Substitutions in an antibody Fv against a Succinimonas FeoA family protein

The surface covered by the starting antibody lay mostly on the strands of a FeoA family protein from Succinimonas. It comprised a hydrophobic patch of isoleucine, phenylalanine, cysteine and valine, bordered by a glutamate, a histidine and a loop carrying an arginine and a glycine.

Target sequence: MLFSELKSGQVAEIKAIKAGELHARRLYEMGFLPHTRISLEHVATLGSPVIAGIRGFCIVLGKKDADSIEVEVISE

Starting design: VH: QVQLVQSGAEVKKPGSSVKVSCKASGGNFINDQIIWVRQAPGQGLEWMGRILLSYGVANYAQKFQGRVTITADKSTTTAYMELSSLRSEDTAVYYCARLVLSGSYPLIEDWGQGTLVTVSS VL: DIQMTQSPSTLSASVGDRVTITCRASQSIDDYLAWYQQKPGKAPKLLIYKASTLQSGVPSRFSGSGSGTEFTLTISSLQPDDFATYYCQQAEGTPLTFGQGTKLEIK

A model of the two together, with the target as the first chain:
């Protein structure tokens, strides 16, 4: 499933980045790596942007970024 | 040069609340994240939670869930930590610190001076 | 939660000594490990991040190594200014967690 499909407070594991080369490289460089835990911390009122929690840090993701991160839910 | 300046020491009675401020200056506060860490006398460091200043989005350690509220005022670049239902074991120095991303590493770089909160009857 | 365990809890040493402090994680944290120095009445000061990267302005006598679950902080030649408490901190997962501290005392 995609990161954009998580519910607030869910924790998942990153499986892959589904994006074009330049976009995927930027996400990899920010630390969105396979096997890394990621959480959905907040969804803005209009559904975008979203706030991802990764390694104790919050990252603001636009819809395209959030739709590019394939995840597997670990826990709620 | 980022600088974090916290509010002054407080003495509180059990059952009351405390709200500590942490004013950030000299940095790019739109991307700033502030964490709160406390240290009881003679004890180690304990992470309480974090806030992304620009969006006011907070996350809390499970131990403090329900008693802590972390907020921000974007216009003054100030974070606040409020701890309710105080007990004597909440006596500690409360630190705010700036969390930044260095490459893929979440770096705790700049620390406030600390705020002593004493809870006594 | 990822638990961080330091050893020793207290270390006595003399100026000029080489000292090593160890930190063990309850699960792999890769190289997401930082070391801090704290003196009485002061906030912690970052020394090393990402297991081995020296923070700007920190003397080169400080070094870090390790990955996975085992990490070390080494001070190659102790100076008077180095007597303090040292903490490791993992940055792989939330909540961020610290070791219990190692107090480095003058002999």
């Amino acid at each position: 499933m995609l990161f954009s499909e998580l519910k607030s407070g869910q924790v998942a594991e990153i499986k892959a980045i589904k994006a074009g080369e330049l976009h995927a490289r930027r996400l990899y460089e920010m630390g969105f790596l396979p096997h890394t835990r990621i959480s959905l911390e907040h969804v803005a009122t209009l559904g975008s942007p979203v706030i991802a929690g990764i390694r104790g840090f919050c990252i603001v993701l636009g819809k395209k970024d959030a739709d590019s991160i394939e995840v597997e839910v670990i826990s709620e | 040069q980022v600088q974090l300046v916290q509010s002054g020491a407080e003495v509180k009675k059990p059952g009351s609340s405390v709200k500590v401020s942490c004013k950030a200056s000299g940095g790019n506060f739109i991307n700033d994240q502030i964490i709160w860490v406390r240290q009881a006398p003679g004890q180690g460091l304990e992470w309480m939670g974090r806030i992304l200043l620009s969006y006011g989005v907070a996350n809390y350690a499970q131990k403090f869930q329900g008693r802590v509220t972390i907020t921000a005022d974007k216009s003054t670049t100030t974070a606040y930590m409020e701890l309710s239902s105080l007990r004597s074991e909440d006596t500690a120095v409360y630190y705010c610190a700036r969390l930044v991303l260095s490459g893929s590493y979440p770096l705790i770089e700049d620390w406030g001076q600390g705020t002593l909160v004493t809870v006594s009857s | 939660d990822i638990q961080m365990t330091q050893s020793p809890s207290t270390l006595s040493a003399s100026v000029g000594d080489r000292v090593t402090i160890t930190c063990r994680a309850s699960q792999s944290i890769d190289d997401y490990l930082a070391w801090y120095q704290q003196k009485p009445g002061k906030a912690p000061k970052l020394l090393i991040y990402k297991a081995s990267t020296l923070q700007s302005g920190v003397p080169s006598r400080f070094s870090g190594s390790g990955s996975g679950t085992e990490f070390t902080l080494t001070i190659s030649s102790l100076q008077p200014d180095d007597f303090a408490t040292y903490y490791c901190q993992q940055a792989e997962g939330t909540p961020l967690t610290f070791g219990q501290g190692t107090k480095l005392e003058i002999k």

Binder residues carry the prefix H: for the heavy chain or L: for the light chain, and target residues carry none. Numbering is sequential along each chain and follows no antibody scheme. All structures and effects below were computed by prediction, and none was confirmed by experiment.

In the starting model, H:Q33, H:L99, H:L101 and H:P106 gathered around F57, while H:L52, H:Y55 and H:V57 covered I51. H:R50 formed a salt bridge with E41, and L:E92 formed another with R55. Each mutant was made from, and compared with, the best design so far, called the parent.

Mutant 1. The predicted effect of H:Q33N/H:L99Y/L:Y32F on binding was favorable. In CDR-H3, H:L99 had only rested against F57, whereas the tyrosine lay against both G56 and F57 and hydrogen-bonded to the backbone of R55. In CDR-H1, the shorter H:N33 kept the glutamine's packing on F57 and C58 and its bond to the C58 backbone. In CDR-L1, L:F32 stayed against R55 but lost the tyrosine's hydrogen bond. Elsewhere, H:N31 gained a bond to the V60 backbone, while contacts lapsed between H:V57 and I51, H:P106 and F57, and L:T94 and G56. Tyrosine plausibly suited H:99 by offering both a ring and a hydroxyl, although its contribution was not isolated. This mutant became the parent.

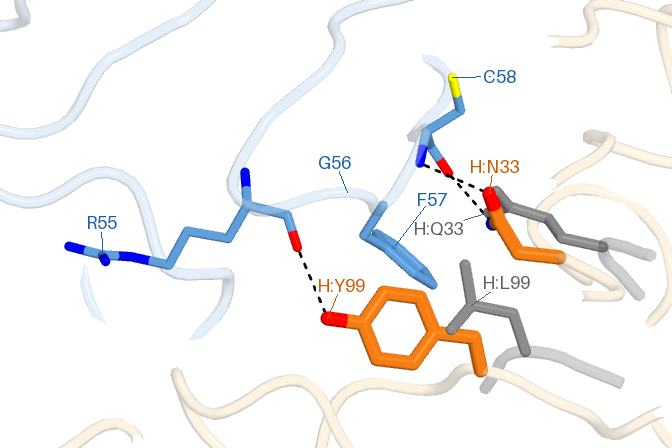
H:Q33N and H:L99Y beside R55, G56, F57 and C58, with old side chains in gray, new ones in orange and target residues in blue. Only one of the repeated predictions is pictured each time, with dashes for its possible hydrogen bonds; a bond that most other predictions lack is treated as absent in the text.

Mutant 2. With H:N33L/H:Y99I/L:F32E, the complex was predicted to be far less stable. The binder could not be placed reliably, so any explanation rested on the parent's contacts. Leucine and isoleucine side chains cannot form the hydrogen bonds that H:N33 and H:Y99 had made to the target backbone. Glutamate at L:32 might have paired with R55, but it removed the ring that had lain against that arginine. The parent was kept.

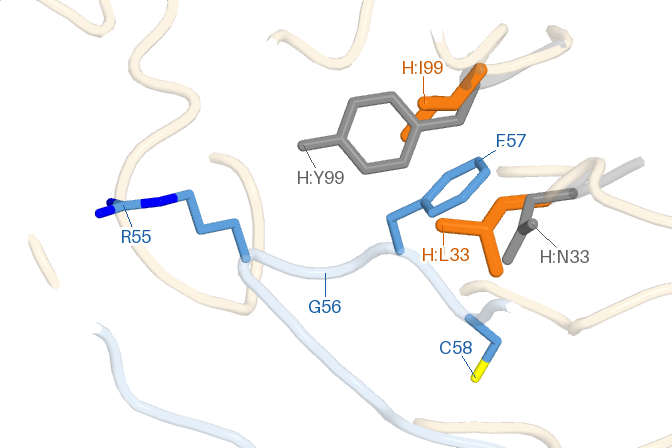
H:Y99I and H:N33L overlaid on the parent's pose, with R55, G56, F57 and C58.

Mutant 3. The modelled interaction of H:R50V/L:A91S gained strength over the parent. In CDR-H2 of the parent, H:R50 had bonded to the G56 backbone and leaned on C58, but no longer showed its original salt bridge. Valine only grazed G56 and C58, and L:91 in CDR-L3 remained at the fringe of R55. H:V57 regained I51, while H:N31 lost its bond to V60. The contacts did not readily explain the gain, though removing a bulky charge beside a hydrophobic patch may have helped. Both substitutions were carried forward.

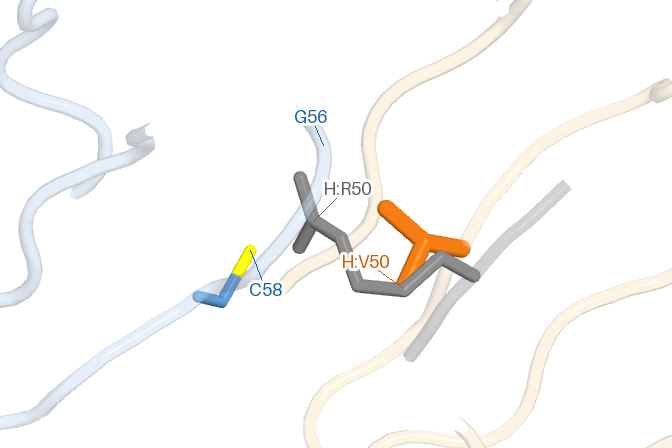
H:R50V beside G56 and C58.

Mutant 4. The computed effect of H:A58S/H:S104A on binding was favorable. In CDR-H3, H:S104 had rested on the helical residue M30, and the alanine instead made a backbone-to-backbone hydrogen bond with E29. Since that bond needs no side chain, any benefit from alanine may have come through the shape of the loop. H:58 in CDR-H2 only brushed E41, before and after. The pair passed into the new parent.

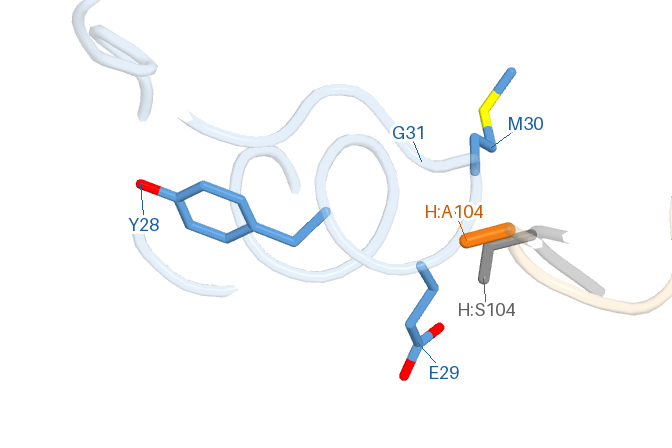
H:S104A beside Y28, E29, M30 and G31.

Mutant 5. Once the binder acquired H:V57L/L:L96Q, the complex was expected to be much less stable. No dependable arrangement emerged. In the parent, H:V57 had fitted against H42 and I51, where the longer leucine may have been crowded. L:L96 in CDR-L3 had hardly reached R55, but this position commonly packs between the two antibody chains, where a polar glutamine could be disruptive. Neither substitution was retained.

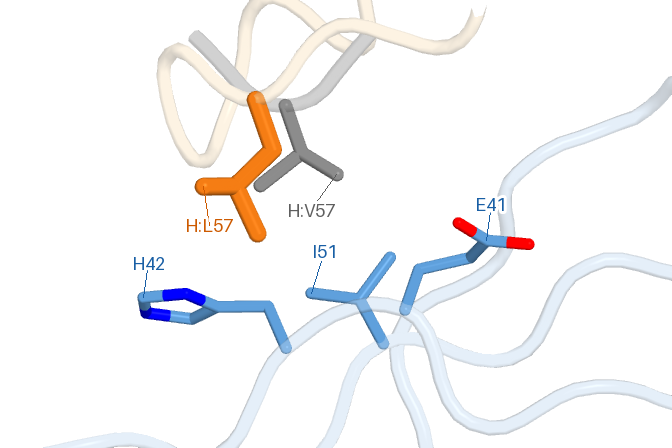
H:V57L overlaid on the parent's pose, with E41, H42 and I51.

Mutant 6. The interaction made by H:Y99W/H:A104E lost a great deal of predicted strength against the parent. Its geometry was too uncertain to read. Tryptophan is larger than tyrosine and lacks the hydroxyl that presumably reached the R55 backbone. Glutamate at H:104 would have brought a negative charge close to E29, the alanine's backbone partner. Either could have caused the loss, and the parent stood.

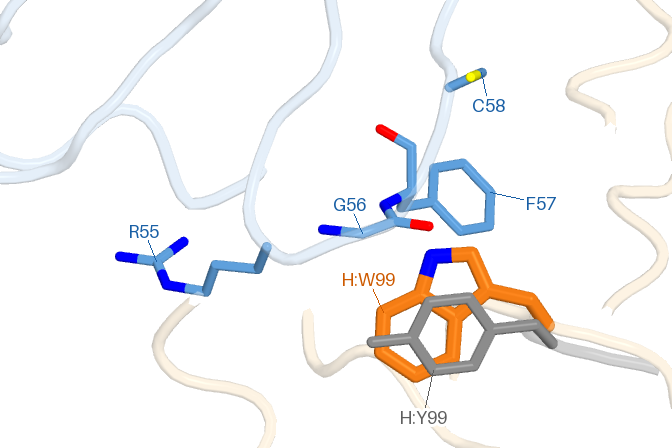
H:Y99W overlaid on the parent's pose, with R55, G56, F57 and C58.

Mutant 7. The predicted effect of H:N33L/H:G103R/L:T94N on binding was strongly detrimental. The model gave no trustworthy placement. Leucine again removed the amide of H:N33, which had bonded to the C58 backbone. H:G103 had skimmed E29 and M30, and although arginine might have attracted E29, it demanded much more room than glycine. L:T94 had been only marginally in touch with R55 and G56. The mutant was set aside.

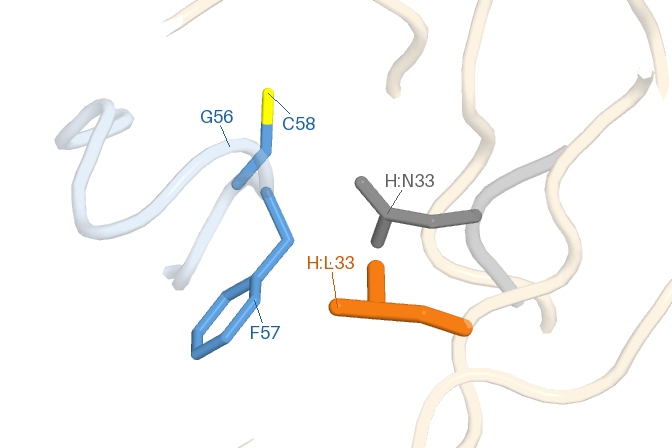
H:N33L beside G56, F57 and C58.

Mutant 8. With H:N33L/L:F32Q/L:S91Y, the modelled complex was far less stable. Its contacts could not be assigned with confidence. Besides losing the H:N33 amide, it gave up the ring against R55 and put a large tyrosine where a small serine had just reached that residue. All three mutants containing H:N33L had now fared badly, which cast suspicion on the leucine without isolating it. The parent was unchanged.

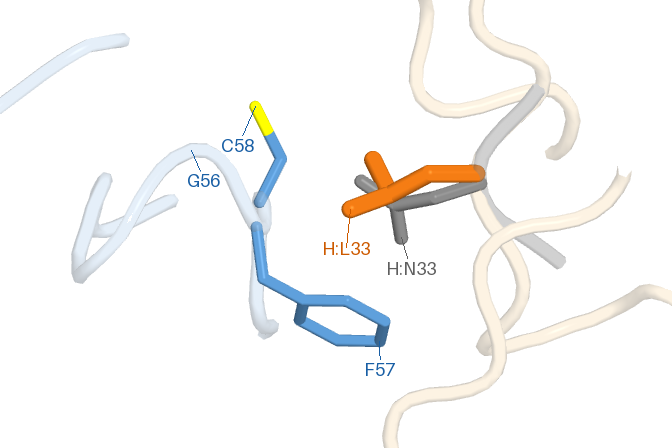
H:N33L overlaid on the parent's pose, with G56, F57 and C58.

Mutant 9. The computed interaction of H:N59Y/L:F32Y/L:S91F was much weaker than the parent's. The prediction settled on no reliable binding mode. H:N59 in CDR-H2 had hydrogen-bonded to E41, and the longer tyrosine may not have fitted that spacing. Phenylalanine again added bulk at L:91, near R55. Tyrosine at L:32 had been accommodated in the starting design, making it the least likely cause. Nothing was carried forward.

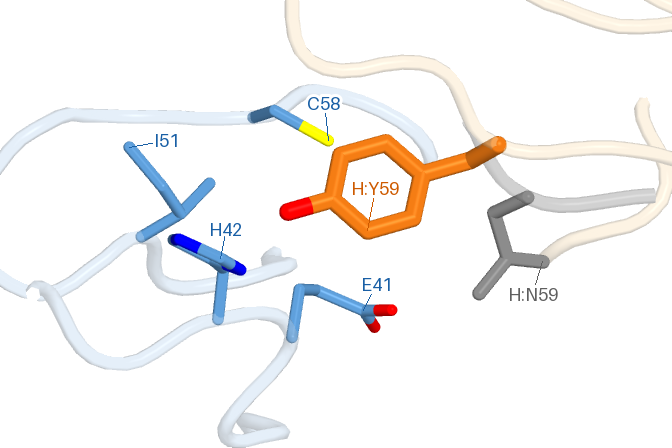
H:N59Y beside E41, H42, I51 and C58.

Mutant 10. The predicted effect of H:A104S/L:F32Y/L:S91A on binding was detrimental. All three substitutions restored starting residues. H:S104 kept the backbone bond to E29, showing that it did not require alanine, and L:A91 stayed peripheral to R55. L:Y32 recovered its hydrogen bond to R55, and H:V57 and H:N59 gained packing on E41, while H:P106 lost its contact with R55. These changes did not clearly account for the decline, and they showed that an added hydrogen bond need not improve a design. The parent was kept.

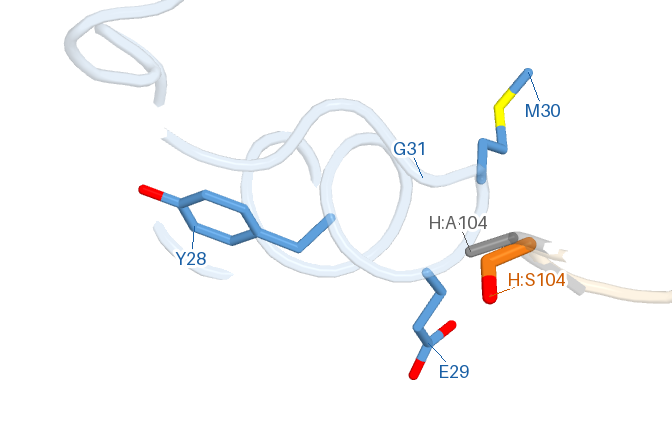
H:A104S beside Y28, E29, M30 and G31.

Mutant 11. After the binder acquired H:Y55S/L:F32L, the complex was predicted to be much less stable. The ring of H:Y55 had covered I51 and V60, whereas serine scarcely reached I51 and left V60 altogether. Leucine at L:32 still lay against R55. Uncovering the hydrophobic strand surface was therefore the likelier cause, although losing the flat ring beside the arginine may have contributed. Both substitutions were dropped.

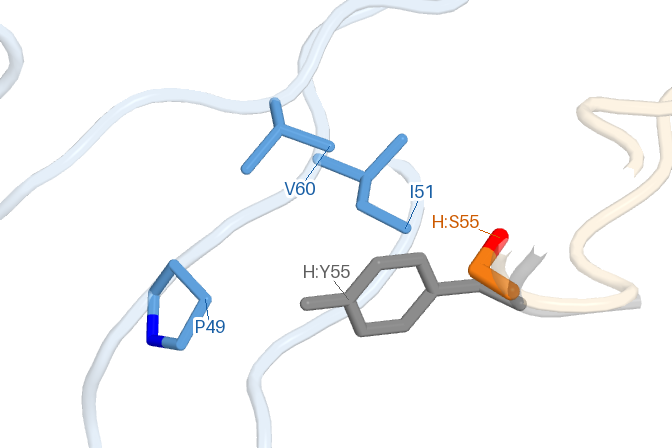
H:Y55S beside P49, I51 and V60.

Mutant 12. The modelled interaction of H:N33F/H:L52Y/H:N59Y lost much of the parent's strength. No credible docked structure resulted. H:N33 and H:L52 had both packed against C58, with H:L52 also touching I51, and H:N59 had bonded to E41. Three aromatic rings probably overfilled this closely fitted region while removing two useful amides. The parent remained in place.

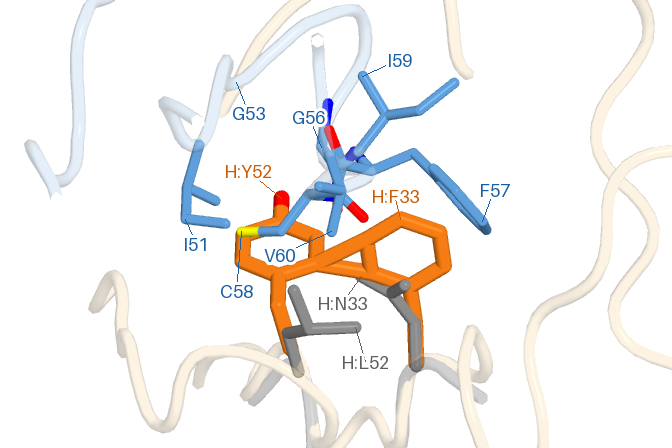
H:N33F and H:L52Y overlaid on the parent's pose, with target residues including I51, F57, C58 and V60.

Mutant 13. The computed effect of H:N59Y/L:F32N on binding was severely detrimental. The binder's position was left uncertain. The substitutions touched both charged borders of the site, replacing the asparagine bonded to E41 and the ring resting on R55. H:N59Y had now appeared in three large losses, though always with other changes. This mutant was discarded.

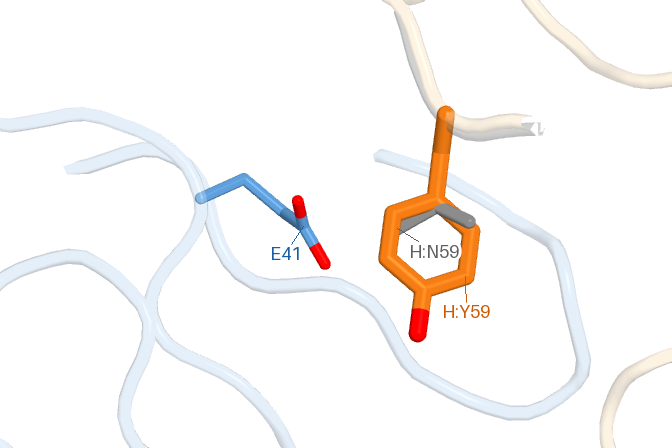
H:N59Y overlaid on the parent's pose, with E41.

Mutant 14. With H:L101T/H:G103N/L:F32K, the complex was expected to be far less stable. There was no reliable structure to inspect. Threonine may have been too short to cover F57 as H:L101 had, and asparagine could have restricted CDR-H3 where glycine had approached E29 and M30. Lysine at L:32 would have set a positive charge beside R55. The parent was retained.

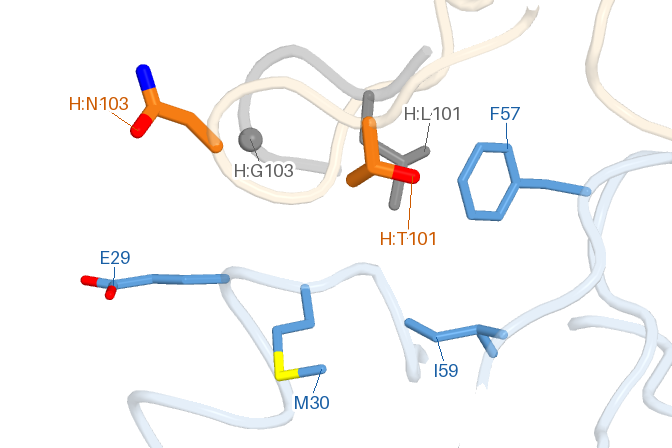
H:L101T and H:G103N overlaid on the parent's pose, with E29, M30, F57 and I59.

Mutant 15. The predicted interaction of H:N33G/H:Y99F/H:V100G fell far below the parent's in strength. The model could not position it with confidence. Glycine at H:33 and phenylalanine at H:99 removed the polar groups that had apparently held the backbone of C58 and R55. H:V100 had only grazed F57, but a glycine there may have loosened CDR-H3. None of the three was kept.

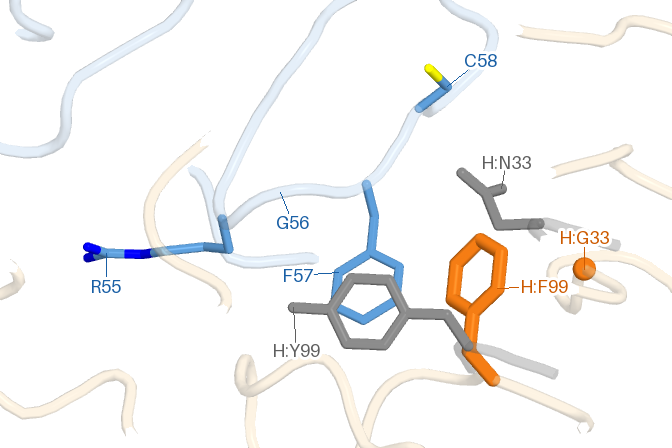
H:Y99F and H:N33G beside R55, G56, F57 and C58.

Mutant 16. The predicted effect of H:L101K/H:E109L/L:G93T on binding was favorable. H:K101 preserved the leucine's packing on F57 and added a hydrogen bond to the M30 backbone. Lysine can do both because its hydrocarbon stem ends in an amino group able to donate to a carbonyl. H:109 in CDR-H3 had no persistent target contact in either form, while L:T93 in CDR-L3 came just within reach of R37. H:V57 and H:N59 also gained packing on E41. Lysine offered the most direct explanation, but its share was not separable from the others. All three were carried forward.

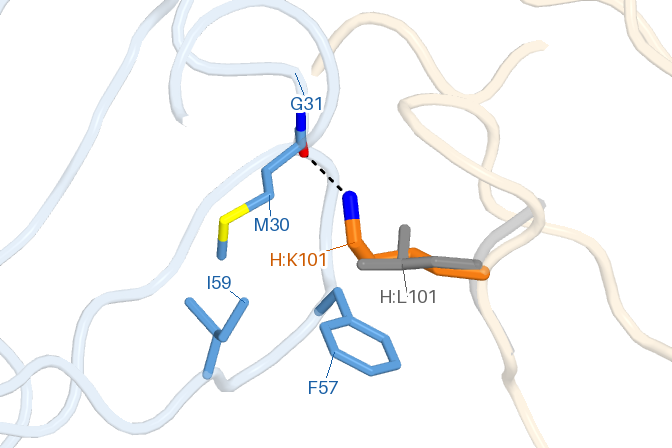
H:L101K beside M30, G31, F57 and I59.

Mutant 16 was the best design overall, with a confidently modelled interface and far better predicted binding than the start. It carried H:Q33N/H:R50V/H:A58S/H:L99Y/H:L101K/H:S104A/H:E109L and L:Y32F/L:A91S/L:G93T.

Final design: VH: QVQLVQSGAEVKKPGSSVKVSCKASGGNFINDNIIWVRQAPGQGLEWMGVILLSYGVSNYAQKFQGRVTITADKSTTTAYMELSSLRSEDTAVYYCARYVKSGAYPLILDWGQGTLVTVSS VL: DIQMTQSPSTLSASVGDRVTITCRASQSIDDFLAWYQQKPGKAPKLLIYKASTLQSGVPSRFSGSGSGTEFTLTISSLQPDDFATYYCQQSETTPLTFGQGTKLEIK

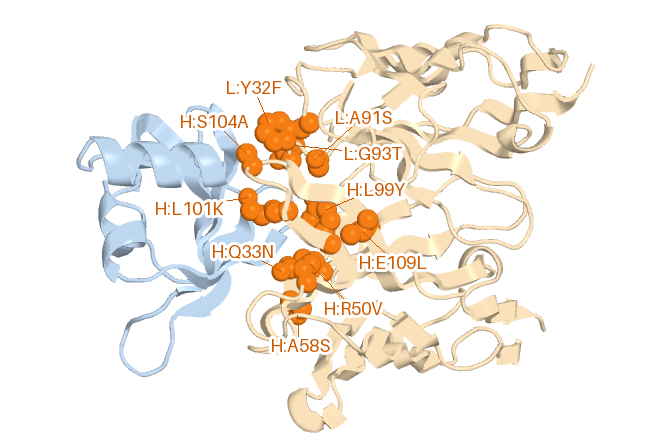
The whole final complex, with the target in pale blue, the binder in pale orange and side chains that differ from the start as orange spheres.

Against this target, the predictions favored a binder that packed around F57 and C58 while hydrogen-bonding to nearby target backbone. Asparagine at H:33, tyrosine at H:99 and lysine at H:101 each did both jobs. Over I51 and V60, the favored design kept a hydrophobic cover of leucine at H:52, an aromatic ring at H:55 and a compact valine at H:57, with valine replacing arginine at nearby H:50. At the borders, it used a short amide at H:59 for E41, a small residue at H:104 beside E29, and H:P106, L:F32 and the acidic L:E92 around R55.

The predictions disfavored mutants that removed the polar groups at H:33 or H:99, shrank H:55, added bulk at H:52, H:57, H:59, H:103 or L:91, put a charged or amide side chain at L:32, or set an acid beside E29. Because every mutant combined substitutions, these preferences remained inferences, best supported where the same pattern recurred, as at H:33, H:59, H:99 and L:32.